The target is a cupin type-2 domain-containing protein from Croceibacterium.

Target sequence: MAVFNKDIIAQTTKNTHWQKEVYYDEQCQIVMMHIEPGMDIGEETHEADQTTFFVSGEGQAVIDGSKTKVSENHLIVIPKGANHNIINKGDEPLKLFTIYSPPAEPEGVSFKTKEEAEEAEDD

Starting antibody Fv, with heavy (HC) and light (LC) chains each numbered sequentially: VH: EVQLVESGGGLVQPGGSLRLSCAASGFTISSSYIHWVRQAPGKGLEWVASINPRTGGTSYADSVKGRFTISADTSKNTAYLQMNSLRAEDTAVYYCARASHVKGYFGRLTLIIDYWGQGTLVTVSS VL: DIQMTQSPSSLSASVGDRVTITCRASQSIRKYLAWYQQKPGKAPKLLIYSADKLYSGVPSRFSGSRSGTDFTLTISSLQPEDFATYYCQQNKNSPYTFGQGTKVEIK

Predicted structure:
Amino acid sequence: MAVFNKDIIAQTTKNTHWQKEVYYDEQCQIVMMHIEPGMDIGEETHEADQTTFFVSGEGQAVIDGSKTKVSENHLIVIPKGANHNIINKGDEPLKLFTIYSPPAEPEGVSFKTKEEAEEAEDD
Amino acid sequence: EVQLVESGGGLVQPGGSLRLSCAASGFTISSSYIHWVRQAPGKGLEWVASINPRTGGTSYADSVKGRFTISADTSKNTAYLQMNSLRAEDTAVYYCARASHVKGYFGRLTLIIDYWGQGTLVTVSS
Amino acid sequence: DIQMTQSPSSLSASVGDRVTITCRASQSIRKYLAWYQQKPGKAPKLLIYSADKLYSGVPSRFSGSRSGTDFTLTISSLQPEDFATYYCQQNKNSPYTFGQGTKVEIK
Repeated sequence: MAVFNKDIIAQTTKNTHWQKEVYYDEQCQIVMMHIEPGMDIGEETHEADQTTFFVSGEGQAVIDGSKTKVSENHLIVIPKGANHNIINKGDEPLKLFTIYSPPAEPEGVSFKTKEEAEEAEDD
Repeated sequence: EVQLVESGGGLVQPGGSLRLSCAASGFTISSSYIHWVRQAPGKGLEWVASINPRTGGTSYADSVKGRFTISADTSKNTAYLQMNSLRAEDTAVYYCARASHVKGYFGRLTLIIDYWGQGTLVTVSS
Repeated sequence: DIQMTQSPSSLSASVGDRVTITCRASQSIRKYLAWYQQKPGKAPKLLIYSADKLYSGVPSRFSGSRSGTDFTLTISSLQPEDFATYYCQQNKNSPYTFGQGTKVEIK
């Protein structure tokens, strides 16, 4: 049985997909994100707790209206049911990975752009 | 069984203050968002403020930022709207409303306003 | 802020008529749109959420639809209890703005 073991900082640094899953099981899902300058994730609320680690870039997390600056090496925990947004405030991509507990995206989620992700969600 | 009862409305002079209360029963306010929505006489609905009593997070309409404060006391199962520096255009019926999560796209929650109080009238006039 | 523009502002209709009310968002709100009914002297009631989902207990003659940033509330066969003012609200981003309302009156 192979154990999931990856250099997640290196993987997230290389990632250029808007969303890219790297791990999935019944209790845990890990998704990398790449947010271009001038973009945000958009207000969302998940049925899962969400632990987000910021690998590079500068941004703002808005959690139930409370604004917090986020950047390299910051970790935030957003409890399930809390409305939130992550906004790229810098001139470089905002790169992060999120651990959902339990999964909050479809298994195997992979979208190159925000537009693709939103189109799939709106179906 | 779910009920929201607003109180504290009345007549107040411009520049004055008033505190509205929203007493909840039939549910625990920490399990949902609480909104204040107002309606000026003969006019439409205007969202004013929201609080998540679990996190304490708040948000406000631009028209009331800096003047109004929404809060919650979970031990009393009650939300509040403190209104300061009142203006004539703040004259309205103020509704307290519960916003609850329903499931949307996989893993997503959508917020819907599923219960409203009957409102309390605030009149700002000299 | 996202502006919600309803049309018409009022309409007159007879019992049994098909009634259509529209709401346009000033920018994409995807499907984060709700419809409320309000009768005189009463608090609003939720009808439709997520653009096209019927809230529990709401009669099936009510339906909602979306085309881009245009949203429609339809009452397939107007009943006497449906004379009211109808509001759309976007809940994509705060501030969670309402449309101006559409008053449905008896002809």

All structures and changes in binding described here are computed predictions, not measurements.

The first design makes HC p.Leu109Met in CDR-H3, where the leucine lies against the target's Thr45, His46 and Glu47 and forms a backbone hydrogen bond with Thr45. It is a poorer predicted binder than the starting antibody, which remains the template. Methionine keeps the same contacts, so they do not explain the loss, though leucine's shape may fit this loop more closely.

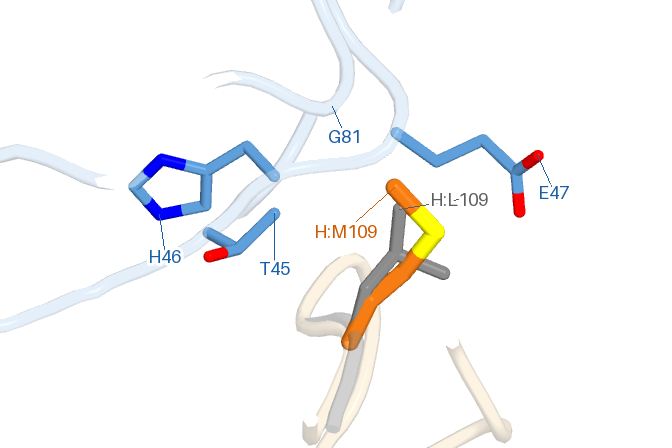
HC p.Leu109Met beside target Thr45, His46, Glu47 and Gly81, with the old side chain gray, the new one orange and target residues blue. Each close-up shows one of several predicted models, with close polar atoms joined by dashes; the text counts only contacts that most of the models share.

In CDR-H2, HC p.Thr58Ala changes a residue whose backbone hydrogen-bonds to that of target Asp64. Predicted binding is essentially unchanged, and the template stays. Alanine makes the same bond, which needs no particular side chain.

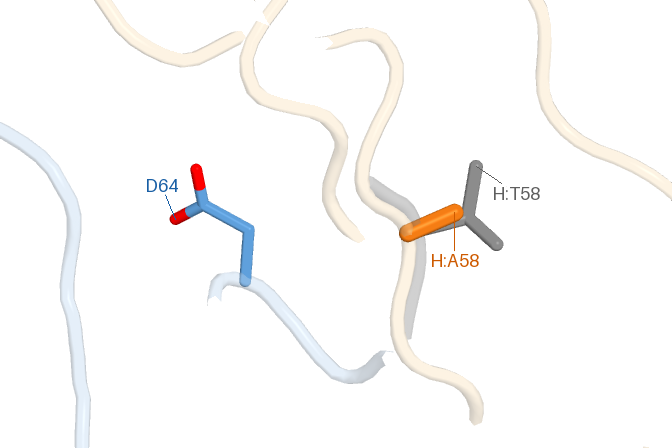
HC p.Thr58Ala with target Asp64.

The next design combines HC p.Tyr33Met, p.Asn52Thr, p.Tyr105Pro and p.Gly107Asp. In the template, HC Tyr33 (CDR-H1) and HC Asn52 both touch and hydrogen-bond to target Asp64, and the tyrosine also bonds to the backbone of target Gly81 and Asn83. HC Tyr105 rests on target Pro106 and Glu121, while HC Gly107 pairs its backbone with target Glu47. This is a far poorer predicted binder and is dropped. It has no reliable placement on the target, so new contacts cannot be described. Lost hydrogen bonds, a constrained loop and an added negative charge near glutamates are all plausible causes.

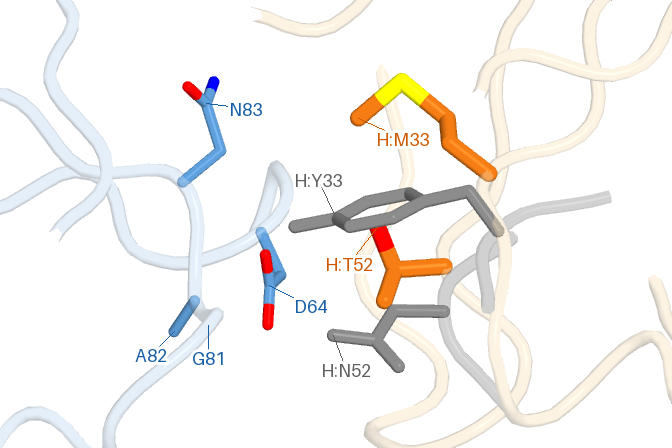
HC p.Tyr33Met and p.Asn52Thr with target Asp64, Gly81, Ala82 and Asn83.

HC p.Thr55Ala removes a CDR-H2 hydroxyl that hydrogen-bonds to target Asp64. The result is a poorer predicted binder, leaving the template as it is. Alanine only grazes the aspartate, and HC Tyr33 and HC Arg54 lose their bonds to the backbone of target Gly81 and Lys80, respectively. The threonine probably helps hold this whole polar patch in register.

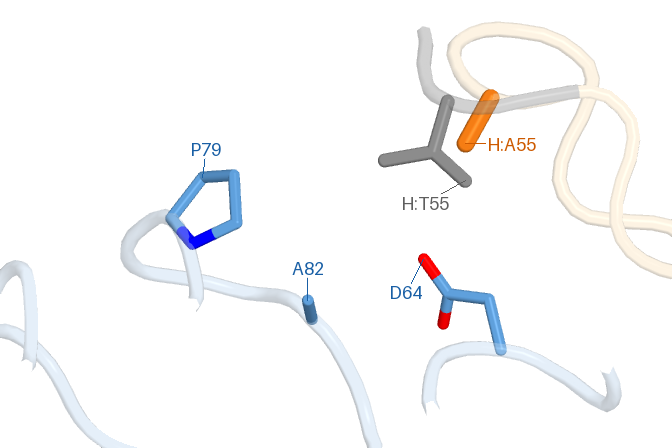
HC p.Thr55Ala with target Asp64, Pro79 and Ala82.

HC p.Gly107Phe puts a ring on the CDR-H3 glycine that bonds to the backbone of target Glu47. This design is a poorer predicted binder and is not kept. The phenylalanine settles against target Pro106, and HC Phe106 reaches target Ala120 and Glu121, but the backbone bond and the HC Lys103 salt bridge to Glu47 both disappear. HC His101 also trades its hold on target Gly81 for a hydrogen bond to Thr45. The loop seems to need glycine's small size or backbone freedom to lie along Glu47.

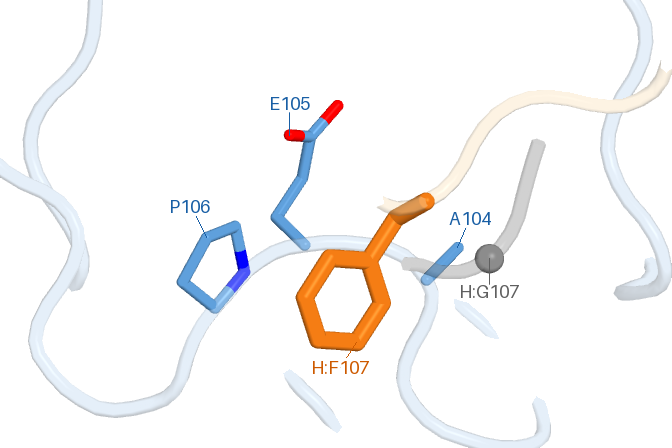
HC p.Gly107Phe with target Ala104, Glu105 and Pro106.

HC p.Leu109Ile returns to the leucine covering target Thr45, His46 and Glu47. It gives a poorer predicted binder, so leucine stays. Isoleucine preserves the local contacts, but HC His101 loses its contacts with target Thr45 and Gly81. Branching next to the backbone may disturb the loop; together with the methionine result, this suggests that exact shape matters beyond hydrophobicity.

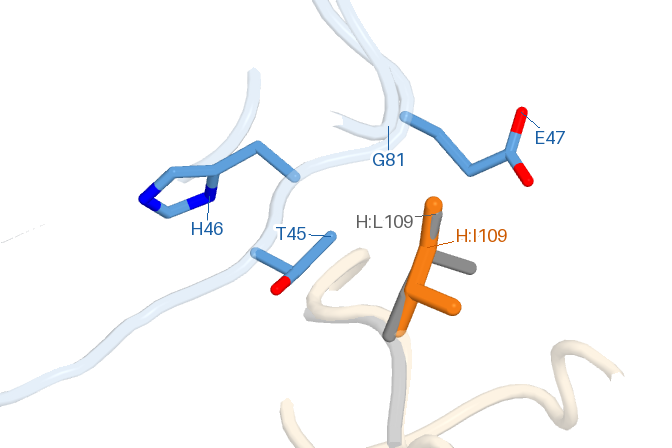
HC p.Leu109Ile with target Thr45, His46, Glu47 and Gly81.

Another design joins HC p.Thr110Leu with LC p.Tyr32Arg, p.Ser94Thr and p.Tyr96Trp. Neither HC Thr110 nor LC Tyr32 touches the target consistently. In CDR-L3, LC Ser94 bonds to target Glu43 through its own backbone, and LC Tyr96 also hydrogen-bonds to that glutamate. The combination is a better predicted binder and becomes the template.

LC Arg32 now bonds to the backbone of Glu43, and LC Thr94 adds a side-chain bond to Glu43 while keeping the backbone one. HC Leu110 and LC Trp96 make no lasting target contact. Elsewhere, HC Tyr105 gains target Ala120, HC His101 leaves target Thr45, and LC Arg30 loses its salt bridge to target Asp122. New donors and positive charge by an acidic loop could explain the gain, but no single mutation can be credited.

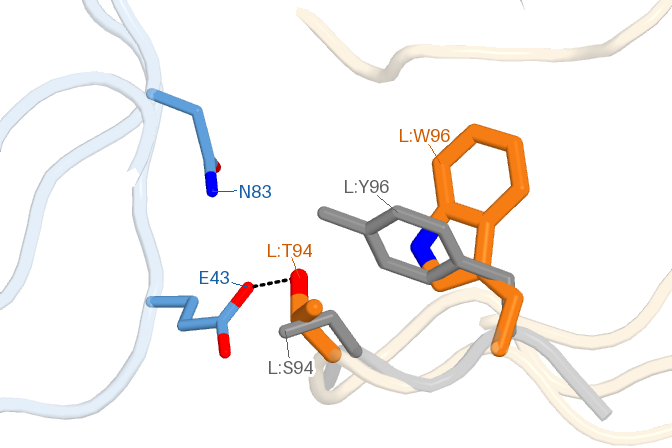
LC p.Ser94Thr and p.Tyr96Trp with target Glu43 and Asn83.

LC p.Lys92Asn alters a CDR-L3 lysine that only brushes target Glu43. This design is a better predicted binder and takes over as the template. Asparagine hardly reaches Glu43 either, and the changes lie with other residues. LC Arg30 gains a bond to the Glu43 backbone and a salt bridge to target Glu44, and HC Arg108 closes against Glu44, while LC Lys31 loses a bond to the target Asp122 backbone. A shorter, neutral residue may let the arginines approach the acidic loop with less crowding or repulsion.

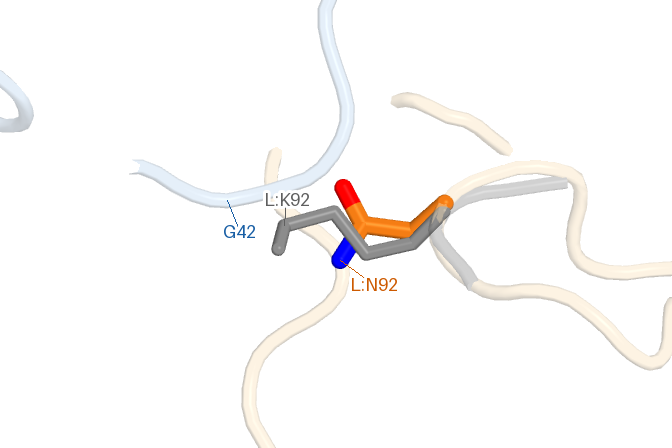
LC p.Lys92Asn with target Gly42.

HC p.Thr58Ala is tried on this template, where the threonine still pairs its backbone with target Asp64. The design is a comparable predicted binder, and threonine is retained. The bond again survives, supporting the view that the backbone does the work here.

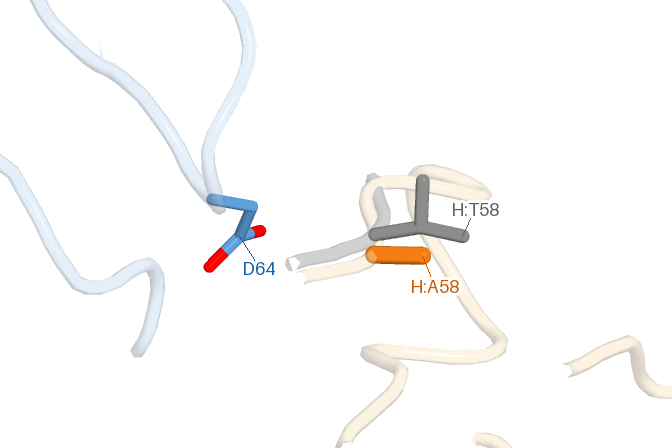
HC p.Thr58Ala with target Asp64.

HC p.Tyr105Trp enlarges the CDR-H3 ring lying on target Pro106, Ala120 and Glu121. Predicted binding stays about level, and the mutation is not adopted. Tryptophan keeps those contacts and extends to target Phe111. The site apparently has room for a larger aromatic group without rewarding it.

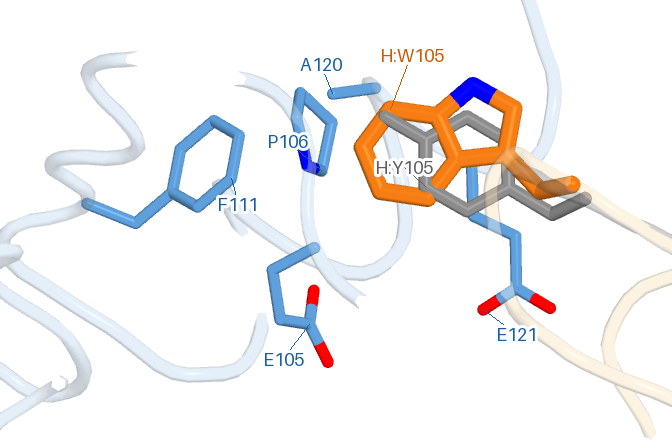
HC p.Tyr105Trp with target Glu105, Pro106, Phe111, Ala120 and Glu121.

HC p.Thr55Ile, p.Thr58Ile, p.Arg108Gly and p.Leu109Phe come together in one design. The threonines bond to target Asp64, and the leucine covers target Thr45 through Glu47. HC Arg108 forms salt bridges with target Glu44, Glu105 and Glu121, and both touches and hydrogen-bonds to His46. The design is a far poorer predicted binder and is set aside.

The antibody shifts on the target. HC Gly108 makes only glancing contacts, and HC Ile55 meets target Ala82 instead of bonding to Asp64. HC Ile58 and HC Phe109 keep their backbone bonds, but the ring packs only against Glu47. HC His101 moves from target Gly81 to Thr45. Removing the arginine from its cluster of glutamates is a likely cost, but it is not isolated, and other substitutions at HC 55 and HC 109 are already unfavorable alone.

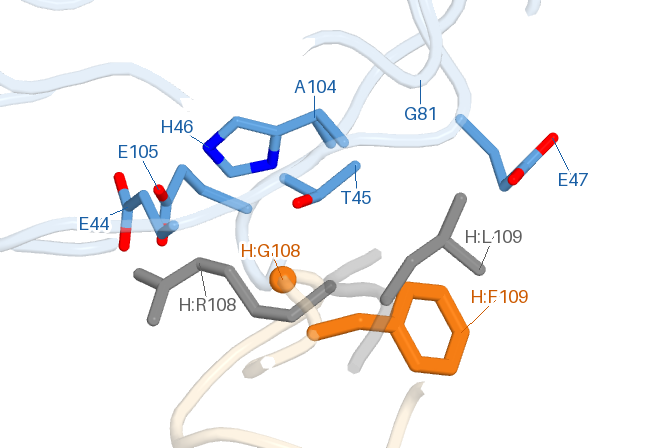
HC p.Arg108Gly and p.Leu109Phe with target Glu44, Thr45, His46, Glu47, Gly81, Ala104 and Glu105.

HC p.Leu111Ile changes a CDR-H3 residue that scarcely reaches target Thr45 and Asn83. The outcome is a better predicted binder, which becomes the template. Isoleucine packs against both residues, probably because its branch near the backbone fills space that leucine leaves open. The same swap thus has opposite predicted effects at HC 109 and HC 111.

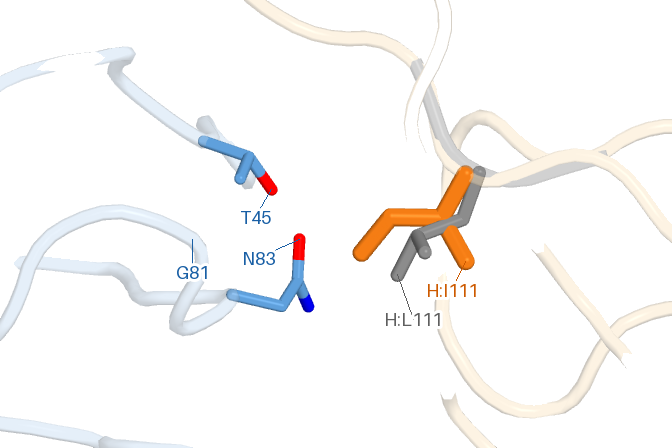
HC p.Leu111Ile with target Thr45, Gly81 and Asn83.

HC p.Phe106Tyr adds a hydroxyl to the CDR-H3 ring resting on target Ala104, Glu105 and Pro106. It is neither a better nor a poorer predicted binder, so phenylalanine stays. Tyrosine keeps the packing and hydrogen-bonds to target Tyr24. That bond may only repay the cost of taking the hydroxyls out of water.

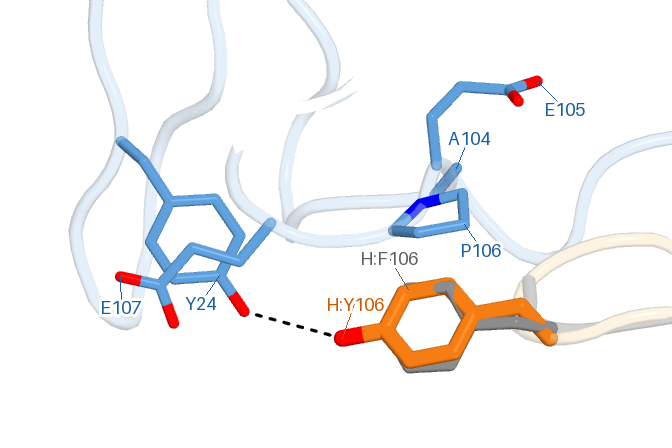
HC p.Phe106Tyr with target Tyr24, Ala104, Glu105, Pro106 and Glu107.

HC p.Tyr33Phe and p.Ile111Leu are combined with LC p.Arg32Leu and p.Asn92Arg. In the template, HC Tyr33 bonds to target Asp64, Gly81 and Asn83, and HC Ile111 sits against target Thr45 and Asn83. LC Arg32 bonds to the target Glu43 backbone and pairs with Glu44, while LC Asn92 just skims Glu43. This design is a far poorer predicted binder, and the template stands.

HC Phe33 still touches Asp64 but makes no hydrogen bonds, HC Leu111 loosens, and LC Leu32 has no stable contact. LC Arg92 gains a bond to the Glu43 backbone and a salt bridge to target Glu118, while LC Arg30 leaves Glu43 and Glu44 for target Asp122. The new contacts apparently cannot offset those lost. Only the change at HC 111 has a separate comparison, which favors isoleucine.

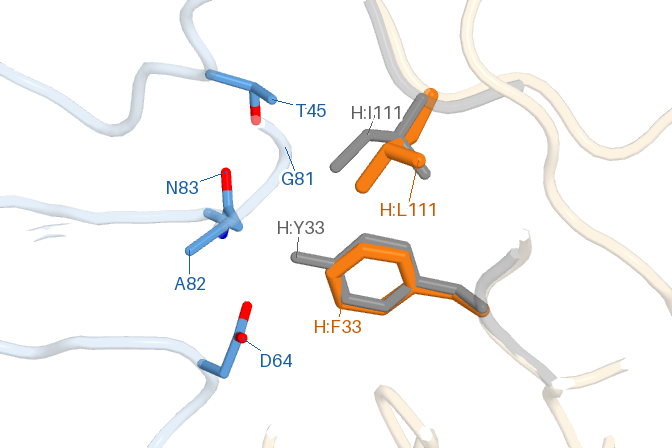
HC p.Tyr33Phe and p.Ile111Leu with target Thr45, Asp64, Gly81, Ala82 and Asn83.

The best design carries HC p.Thr110Leu and p.Leu111Ile with LC p.Tyr32Arg, p.Lys92Asn, p.Ser94Thr and p.Tyr96Trp. It is a far better predicted binder than the starting antibody, with a confidently modelled interface.

Its sequence: VH: EVQLVESGGGLVQPGGSLRLSCAASGFTISSSYIHWVRQAPGKGLEWVASINPRTGGTSYADSVKGRFTISADTSKNTAYLQMNSLRAEDTAVYYCARASHVKGYFGRLLIIIDYWGQGTLVTVSS VL: DIQMTQSPSSLSASVGDRVTITCRASQSIRKRLAWYQQKPGKAPKLLIYSADKLYSGVPSRFSGSRSGTDFTLTISSLQPEDFATYYCQQNNNTPWTFGQGTKVEIK

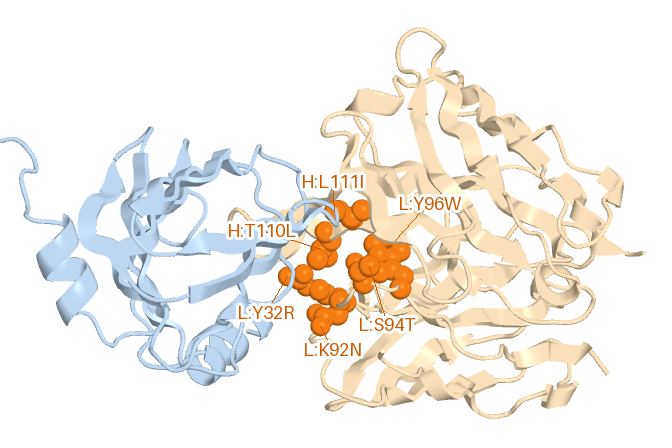
The final complex, with the target pale blue, the binder pale orange and side chains that differ from the start shown as orange spheres.

Against this target, the predictions favor hydrogen-bond donors around its Asp64 and the backbone of Lys80, Gly81 and Asn83, supplied by HC Tyr33, Asn52, Arg54, Thr55 and His101. Along the target's Thr45 to Glu47 stretch, they favor a closely fitted CDR-H3, with glycine at HC 107, leucine at HC 109 and isoleucine at HC 111. Aromatic rings at HC 105 and HC 106 cover the area around target Pro106. There is latitude in those rings and at HC 58, though no predicted gain.

The target's acidic surface is met by HC Arg108 among Glu44, Glu105 and Glu121, HC Lys103 at Glu47, and LC Arg66 at Asp122. LC Arg30, Arg32 and Thr94 engage the Glu43 and Glu44 loop. Charge needs careful placement, since neutral asparagine is favored over lysine at LC 92. The predictions argue against stripping donors from the Asp64 patch, adding bulk at HC 107 or reshaping HC Leu109, and, less directly, against removing the arginines at HC 108 and LC 32.